# Nanobody substitutions against a Bacteroidales dipeptidase

The target is a dipeptidase from Bacteroidales.

Target sequence: LCHNGSNDICDSARGDAEWGGLSPFGKEVVAEMNRLGILVDVSHAAESTFYDALEISTQPIIASHSSARALCNHPRNLTDDQLKALAEKQGVVQVCLYKGFINEDAEKASLTDAIRHINHIADLIGINHVGIGSDFDGDGELIGCRASNELINITLRLLKDGYKENDIAKIWGGNLLRIMSRVQSAYNG

Starting nanobody, numbered sequentially along the chain: QVQLVESGGGSVQAGGSLRLSCAASGNILDLYAVGWFRQGPGKEREGVASINVARGSTYYTDSVKGRFTISQDNAKNTIYLQMNSLKPEDTAMYFCAGRKELDGLPDRPENYDYWGRGTQVTVSS

Co-folded model of the target and the binder:
């Protein structure tokens, strides 16, 4: 819906508030996205925009690369209340692996921190609403997972933490595919 | 396939303590989590506490935080709820519940698959 600043559609998480959420045009855009089978993404949105999108959307929405604010207090991260509201509307949050969103001391950000975010969200709102949003390039590298070829370490940690194979498959993409299918089917159905 | 049996209920004066037990008849590690719920007269069943059986992470409703502790003993296949500093408001039928999936919020009864019959806790003023 937006990126690092407010626009004609909505307020962003980092910009000055202009609309107090979705603009009147922004509400029309969300409704049209629902009609066209396009998944609404709120990862850069202000908290007010997040709740407006949940209210207006007739379909599940996604936070494609946001982490948990309870564990890392950043405007791009979702509060526990936002996570609950997202799940009530059958949405998905894809945990962002960017070091600045997973540990308040980004230089100490590690694979263990990423797993803590996944565990927090899964325990809070359930396994059907959490995934991994790779923001892996550049300054987003983590201690214990510095390159794409080490992504198996995430799977190994999830197995150690008691997730079943089916649940890990949901985290790695099954949940995203499910809501994409549902949103697209509503247009074609 | 998992049966849950509560015990340890009873009457106690305000400020007192009770420990509830939830004994499972199947392998408790086949569940993702076990929770305690309570229902007062004329009220809806509400979540009290839950524990993830694999990693031990816990959830508590605000009204019991700092007073109640949920724990597990895998050797005895049992989940405990230690209830301290009891208040008359804690009077309720207490239920143990198990869930096979991490499907939704931990304090919602509809997300639990197995239920015990309950044990009464009465706190007198």
């Amino acid at each position: 819906l937006c990126h690092n600043g407010s626009n004609d559609i909505c307020d962003s998480a980092r910009g000055d508030a202009e609309w107090g959420g979705l603009s009147p045009f922004g509400k029309e855009v969300v409704a049209e996205m629902n009609r066209l089978g396009i998944l609404v993404d709120v990862s850069h949105a202000a908290e007010s925009t997040f709740y407006d999108a949940l209210e207006i959307s007739t379909q599940p929405i996604i936070a494609s690369h946001s982490s948990a604010r309870a564990l890392c207090n950043h405007p791009r991260n979702l509060t526990d209340d936002q996570l609950k509201a997202l799940a009530e509307k059958q949405g998905v949050v894809q945990v962002c692996l960017y070091k600045g969103f997973i540990n308040e001391d980004a230089e100490k950000a590690s694979l263990t921190d990423a797993i803590r975010h996944i565990n927090h969200i899964a325990d809070l709102i359930g396994i059907n609403h959490v995934g991994i949003g790779s923001d892996f390039d550049g300054d987003g590298e983590l201690i214990g997972c510095r390159a794409s070829n080490e992504l198996i370490n995430i799977t190994l940690r999830l197995l150690k933490d008691g997730y079943k194979e089916n649940d890990i498959a949901k985290i790695w993409g099954g949940n995203l595919l499910r809501i994409m299918s549902r949103v697209q089917s509503a247009y074609n159905g | 396939q998992v049966q849950l049996v509560e015990s340890g209920g009873g009457s106690v004066q305000a400020g007192g303590s009770l420990r509830l037990s939830c004994a499972a008849s199947g392998n408790i590690l086949d569940l993702y989590a076990v929770g305690w719920f309570r229902q007062g007269p004329g009220k809806e069943r509400e979540g009290v506490a839950s524990i993830n059986v694999a990693r031990g992470s816990t959830y508590y409703t605000d009204s019991v935080k700092g007073r109640f502790t949920i724990s597990q003993d895998n050797a005895k296949n049992t989940i405990y709820l230690q209830m301290n500093s009891l208040k008359p408001e804690d009077t309720a039928m207490y239920f143990c519940a198990g869930r096979k999936e991490l499907d939704g919020l931990p304090d919602r009864p509809e997300n639990y698959d197995y239920w015990g019959r309950g044990t009464q806790v009465t706190v007198s003023s």

All structures and binding changes here are computed predictions, unconfirmed by measurement.

## S57A/R108K

Does S57A/R108K help or hurt binding? Neither, by prediction. In the nanobody's CDR2 loop, alanine gives up the S57 hydrogen bond to target D123. In CDR3, lysine does not keep the R108 salt bridge to target E88. Binder R55 also shifts its packing from target Y163 to D161 and loses its bond to Y163. The lost contacts seem dispensable here, and the starting sequence remains the working design.

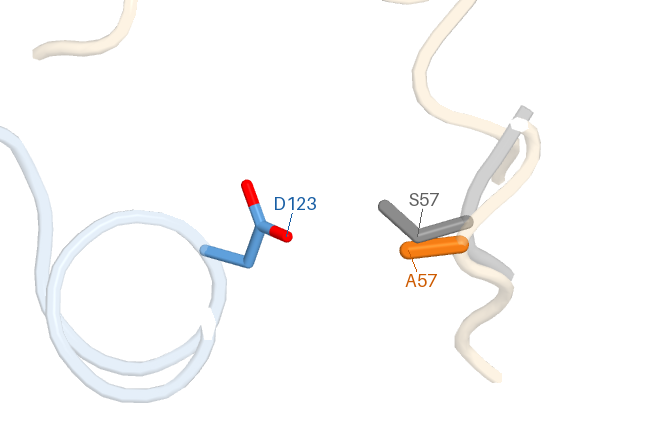
S57A beside target D123, with the old side chain gray, the new one orange and the target residue blue. Here and below, any dashes link polar atoms that lie close in one sampled model; the discussion ignores those that don't recur across predictions.

## E101H

Which way does affinity move with E101H? It is predicted to stay about level. In CDR3, E101 sits near the like charge of target D167. Histidine removes that pairing but finds no lasting partner, and binder D103 loses its hydrogen bond to target N128. These effects may cancel, and E101 stays.

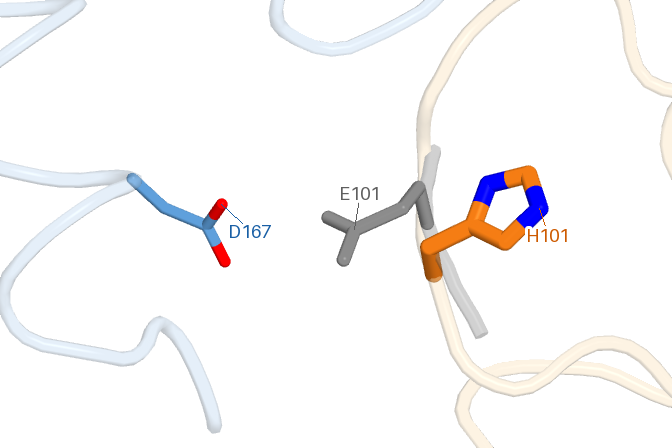
E101H beside target D167.

## R108P

Is the R108P variant better, worse or tied? Worse, in predicted binding. Proline cannot form arginine's salt bridge to target E88, and the variant has no reliable modelled placement. Since the lysine variant tolerates losing that bridge, proline's constraint on the CDR3 backbone is the likelier cause. The working design keeps R108.

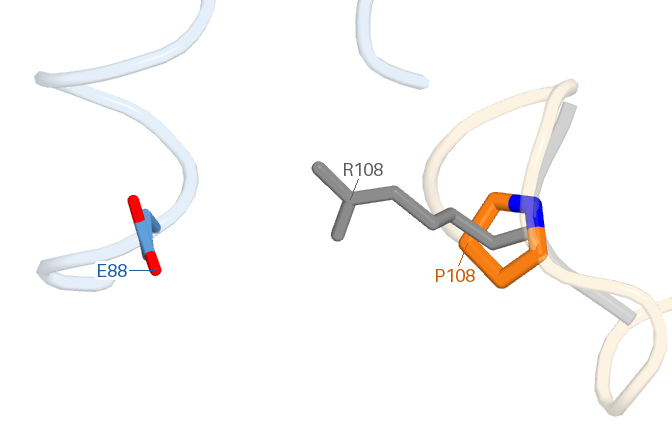
R108P beside target E88.

## K100R

What does K100R do to binding? Predicted binding holds steady. In CDR3, K100 only grazes target K164, whereas R100 makes a backbone hydrogen bond to it. Binder Y32 also settles against target Y163. The added contacts bring no clear benefit, and the substitution is set aside.

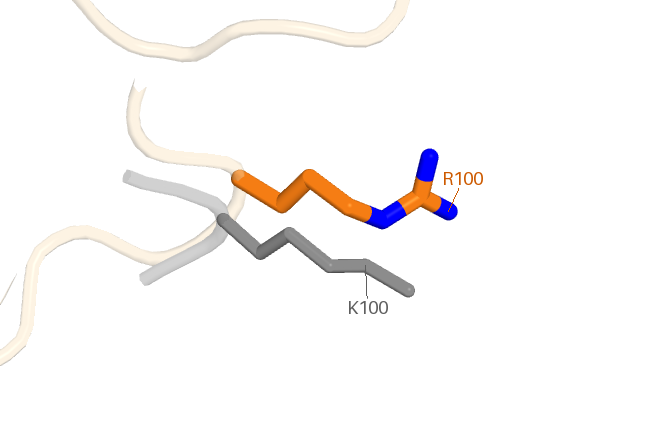
K100R, with no target residue near enough to draw.

## S57A/L102K

Does S57A/L102K hurt or help? It hurts predicted binding greatly. In CDR3, L102 rests against target I127 and bonds to it backbone to backbone, while binder S57 bonds to target D123. The variant cannot be placed with confidence, so its contacts are unknown. Because S57A is tolerated alongside R108K, suspicion falls on putting charged lysine at a hydrophobic contact, though L102K is not tested alone. Neither is kept.

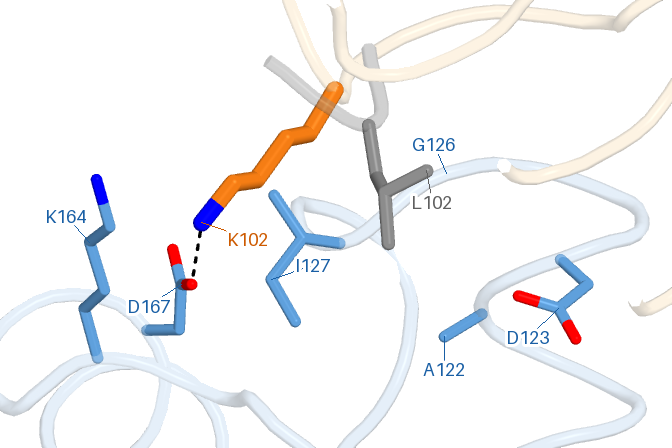
L102K among target A122, D123, G126, I127, K164 and D167.

## R55K/G104R

Where does affinity go with R55K/G104R? Sharply downward, the prediction says, with no dependable pose. In CDR2, R55 forms a salt bridge with target D123, lies against N119 and Y163, and hydrogen-bonds to Y163 and the D161 backbone. Lysine keeps the charge but lacks arginine's flat, branched bonding group.

In CDR3, G104 skims target I125 and G126, where arginine could crowd the interface or restrict the loop. Either substitution could be responsible, and both are dropped.

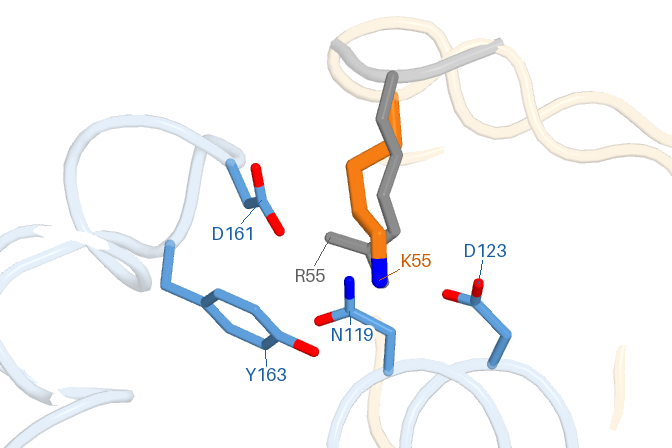
R55K, laid onto the earlier design's pose, with target N119, D123, D161 and Y163.

## E101K/P106Q

Does E101K/P106Q come out better, worse or even? Far better, in predicted binding. Binder P106 simply leans on target L124. Q106 lies against both D123 and L124 and adds a backbone-to-backbone hydrogen bond with L124, plausibly because it has the backbone NH that proline lacks.

Binder K101 has no stable partner, but it replaces a negative charge near target D167. Elsewhere, binder D107 gains a salt bridge to target K84 and binder R55 meets target D161, while binder D103 loses its bond to target N128. The credit cannot be divided, and both substitutions enter the working design.

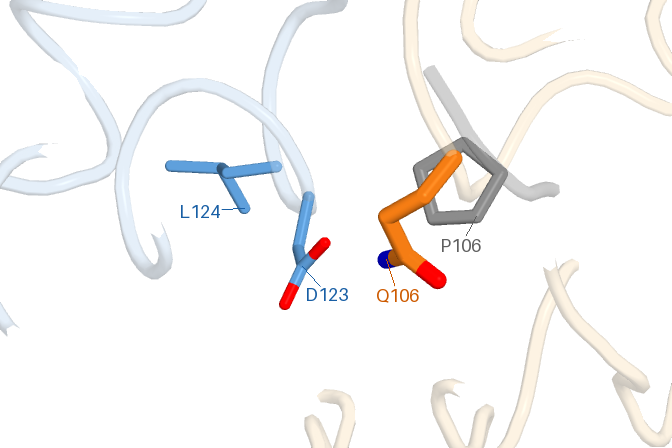
P106Q beside target D123 and L124.

## S57T

What effect does S57T have on binding? Nothing notable is predicted. In the current working design, S57 only brushes target D123. Threonine makes a hydrogen bond there, while binder R55 loses its packing against target D161. The exchange appears roughly even, so S57 stays.

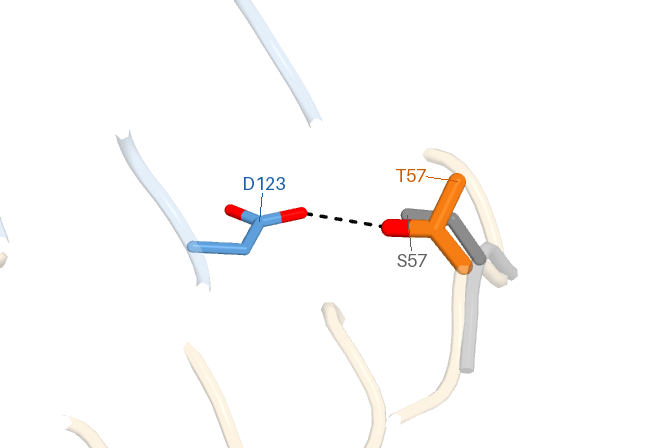
S57T beside target D123.

## Q106V

Is Q106V a help or a hindrance? It helps predicted binding. Valine keeps the backbone bond and packing with target L124, but gives up glutamine's contact with target D123. Binder R55 also stops resting on target D161. The contacts alone do not explain the gain, though a compact hydrophobic side chain may suit the target's leucine better than a long polar one. V106 joins K101 in the working design.

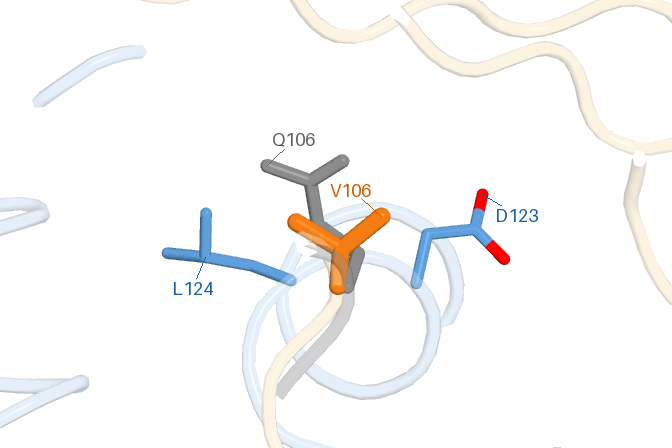
Q106V beside target D123 and L124.

## K101E/D103G

In which direction does K101E/D103G move affinity? Downward, as computed. Neither lysine nor glutamate at binder position 101 holds a steady contact. Binder D103 bonds to target N128 in the current working design, and glycine reaches the same residue through a backbone bond.

With contacts so similar, the cause is unclear. Glutamate may restore repulsion from the target's acidic residues, or glycine may loosen CDR3. The working design is unchanged.

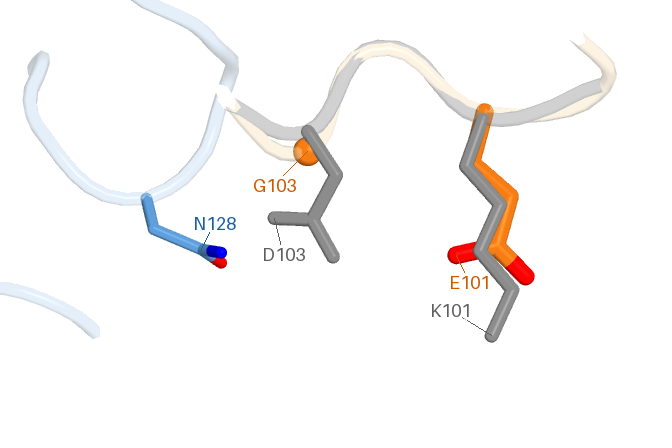
D103G and K101E with target N128.

## Y59V/L102P

Is Y59V/L102P a gain, a loss or a tie? A gain in predicted binding. In CDR2, Y59 hydrogen-bonds to target K84 and lies against L124, whereas the smaller valine touches D123. In CDR3, proline keeps the backbone bond to target I127 and packs against it, where leucine in the working design rests on target A122.

Binder R55 regains its packing with target D161, while binder Y32 and N52 lose their hydrogen bonds to target D167 and D123, respectively. Proline may steady the loop in a useful shape, but its effect is not separated from valine's. Both are carried forward.

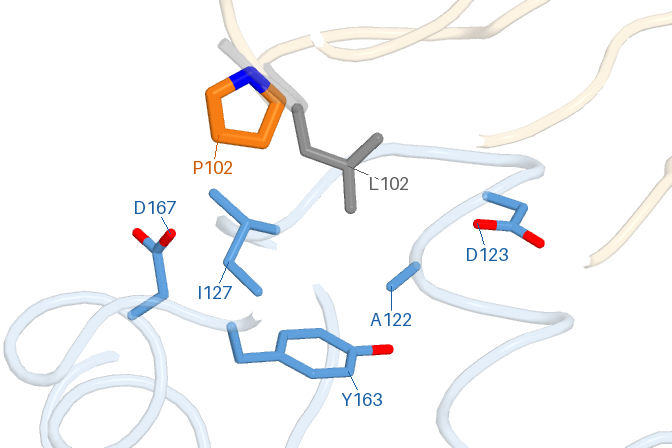
L102P among target A122, D123, I127, Y163 and D167.

## D103G/V106S

How does D103G/V106S affect binding? It weakens predicted binding severely, leaving no trustworthy pose. Binder D103 now only skirts target G126, I127 and N128, while binder V106 supplies packing and a backbone bond to target L124. Serine could still make that bond but offers little hydrophobic surface, and glycine may add unwanted flexibility. Both variants containing D103G fare worse, although neither isolates it. The pair is discarded.

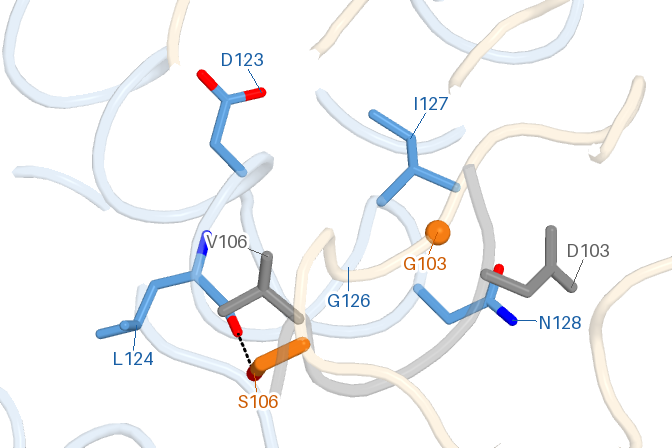
D103G and V106S with target D123, L124, G126, I127 and N128.

## V59T/L105F

Does V59T/L105F rate better, worse or the same? About the same, in predicted binding. Threonine resembles valine in shape and keeps the contact with target D123. In CDR3, phenylalanine lies against target K84 and I125 as leucine does, but trades E88 for A87. The patch seems to accept a larger hydrophobic group without rewarding it, and neither substitution is adopted.

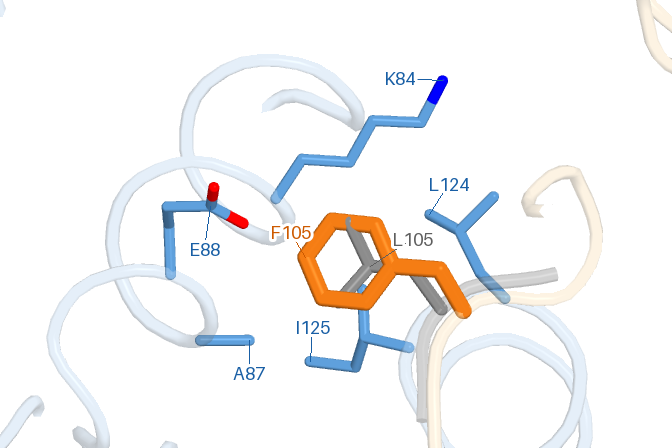
L105F among target K84, A87, E88, L124 and I125.

## D107Y

Does affinity rise or fall with D107Y? It is expected to stay put. Tyrosine gives up this CDR3 aspartate's salt bridge to target K84 and makes no consistent contact of its own. The bridge may contribute little, as is common where water competes for charged groups. The working design retains D107.

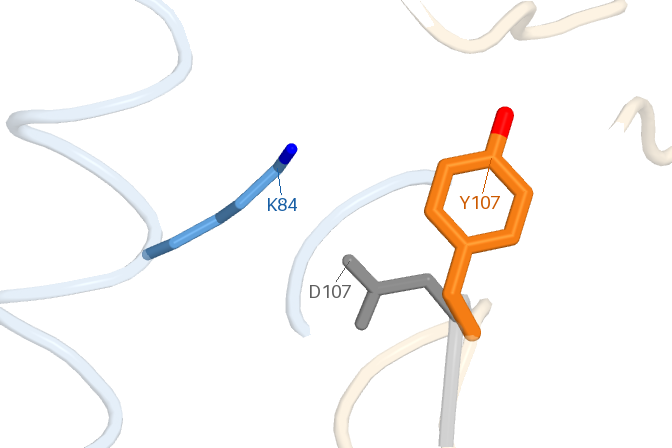
D107Y beside target K84.

## D103N

Is D103N better, worse or level? Level, according to the prediction. Aspartate and asparagine both make only glancing contact with target G126, I127 and N128, and asparagine also brushes target K170. A negative charge seems unnecessary at this binder position, but removing it brings no clear gain, so D103 stays.

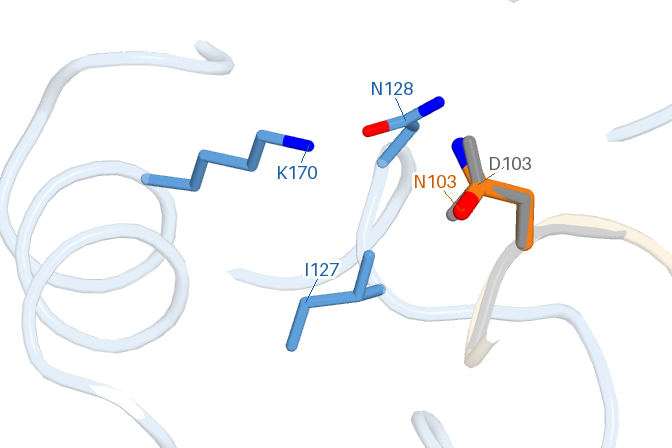
D103N near target I127, N128 and K170.

## The resulting design and what the target wants

The best design overall carries Y59V/E101K/L102P/P106V and is predicted to bind far better than the starting nanobody, with a confidently modelled interface.

Final sequence: QVQLVESGGGSVQAGGSLRLSCAASGNILDLYAVGWFRQGPGKEREGVASINVARGSTVYTDSVKGRFTISQDNAKNTIYLQMNSLKPEDTAMYFCAGRKKPDGLVDRPENYDYWGRGTQVTVSS

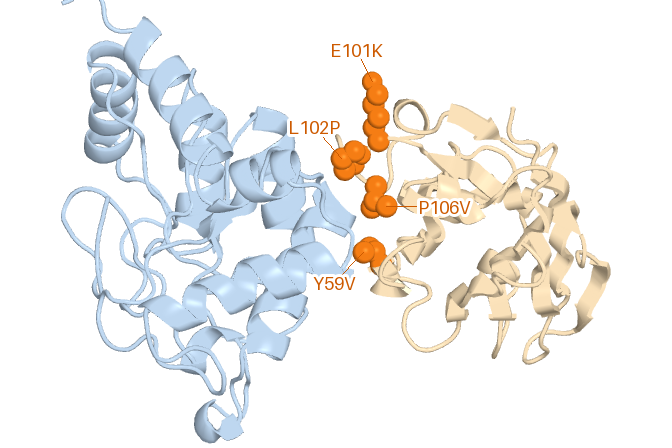
The whole final complex, with the target pale blue, the binder pale orange and side chains that differ from the start as orange spheres.

The predictions favor a CDR3 that bonds backbone to backbone with target L124 and I127 and covers them with nonpolar side chains. At binder position 106, that means a free backbone NH and a compact hydrophobic group: valine in place of glutamine is the only gain isolated to a single substitution. Proline suits binder position 102, and either leucine or phenylalanine fits at 105, against target K84 and I125.

In CDR2, the predictions favor keeping R55, which links target N119, D123, D161 and Y163. Binder V59 and K101 also belong to the favored design, although each arrives with a partner substitution. The polar contacts of binder S57, D107 and R108 appear more negotiable. In the framework, binder K65 forms a salt bridge with target D80 and binder D62 sits near that same negative charge, but neither is tested.

The predictions disfavor proline at binder position 108. Less certainly, since the evidence comes from paired substitutions, they also argue against lysine at 55 or 102, glutamate at 101, glycine at 103, arginine at 104 and serine at 106.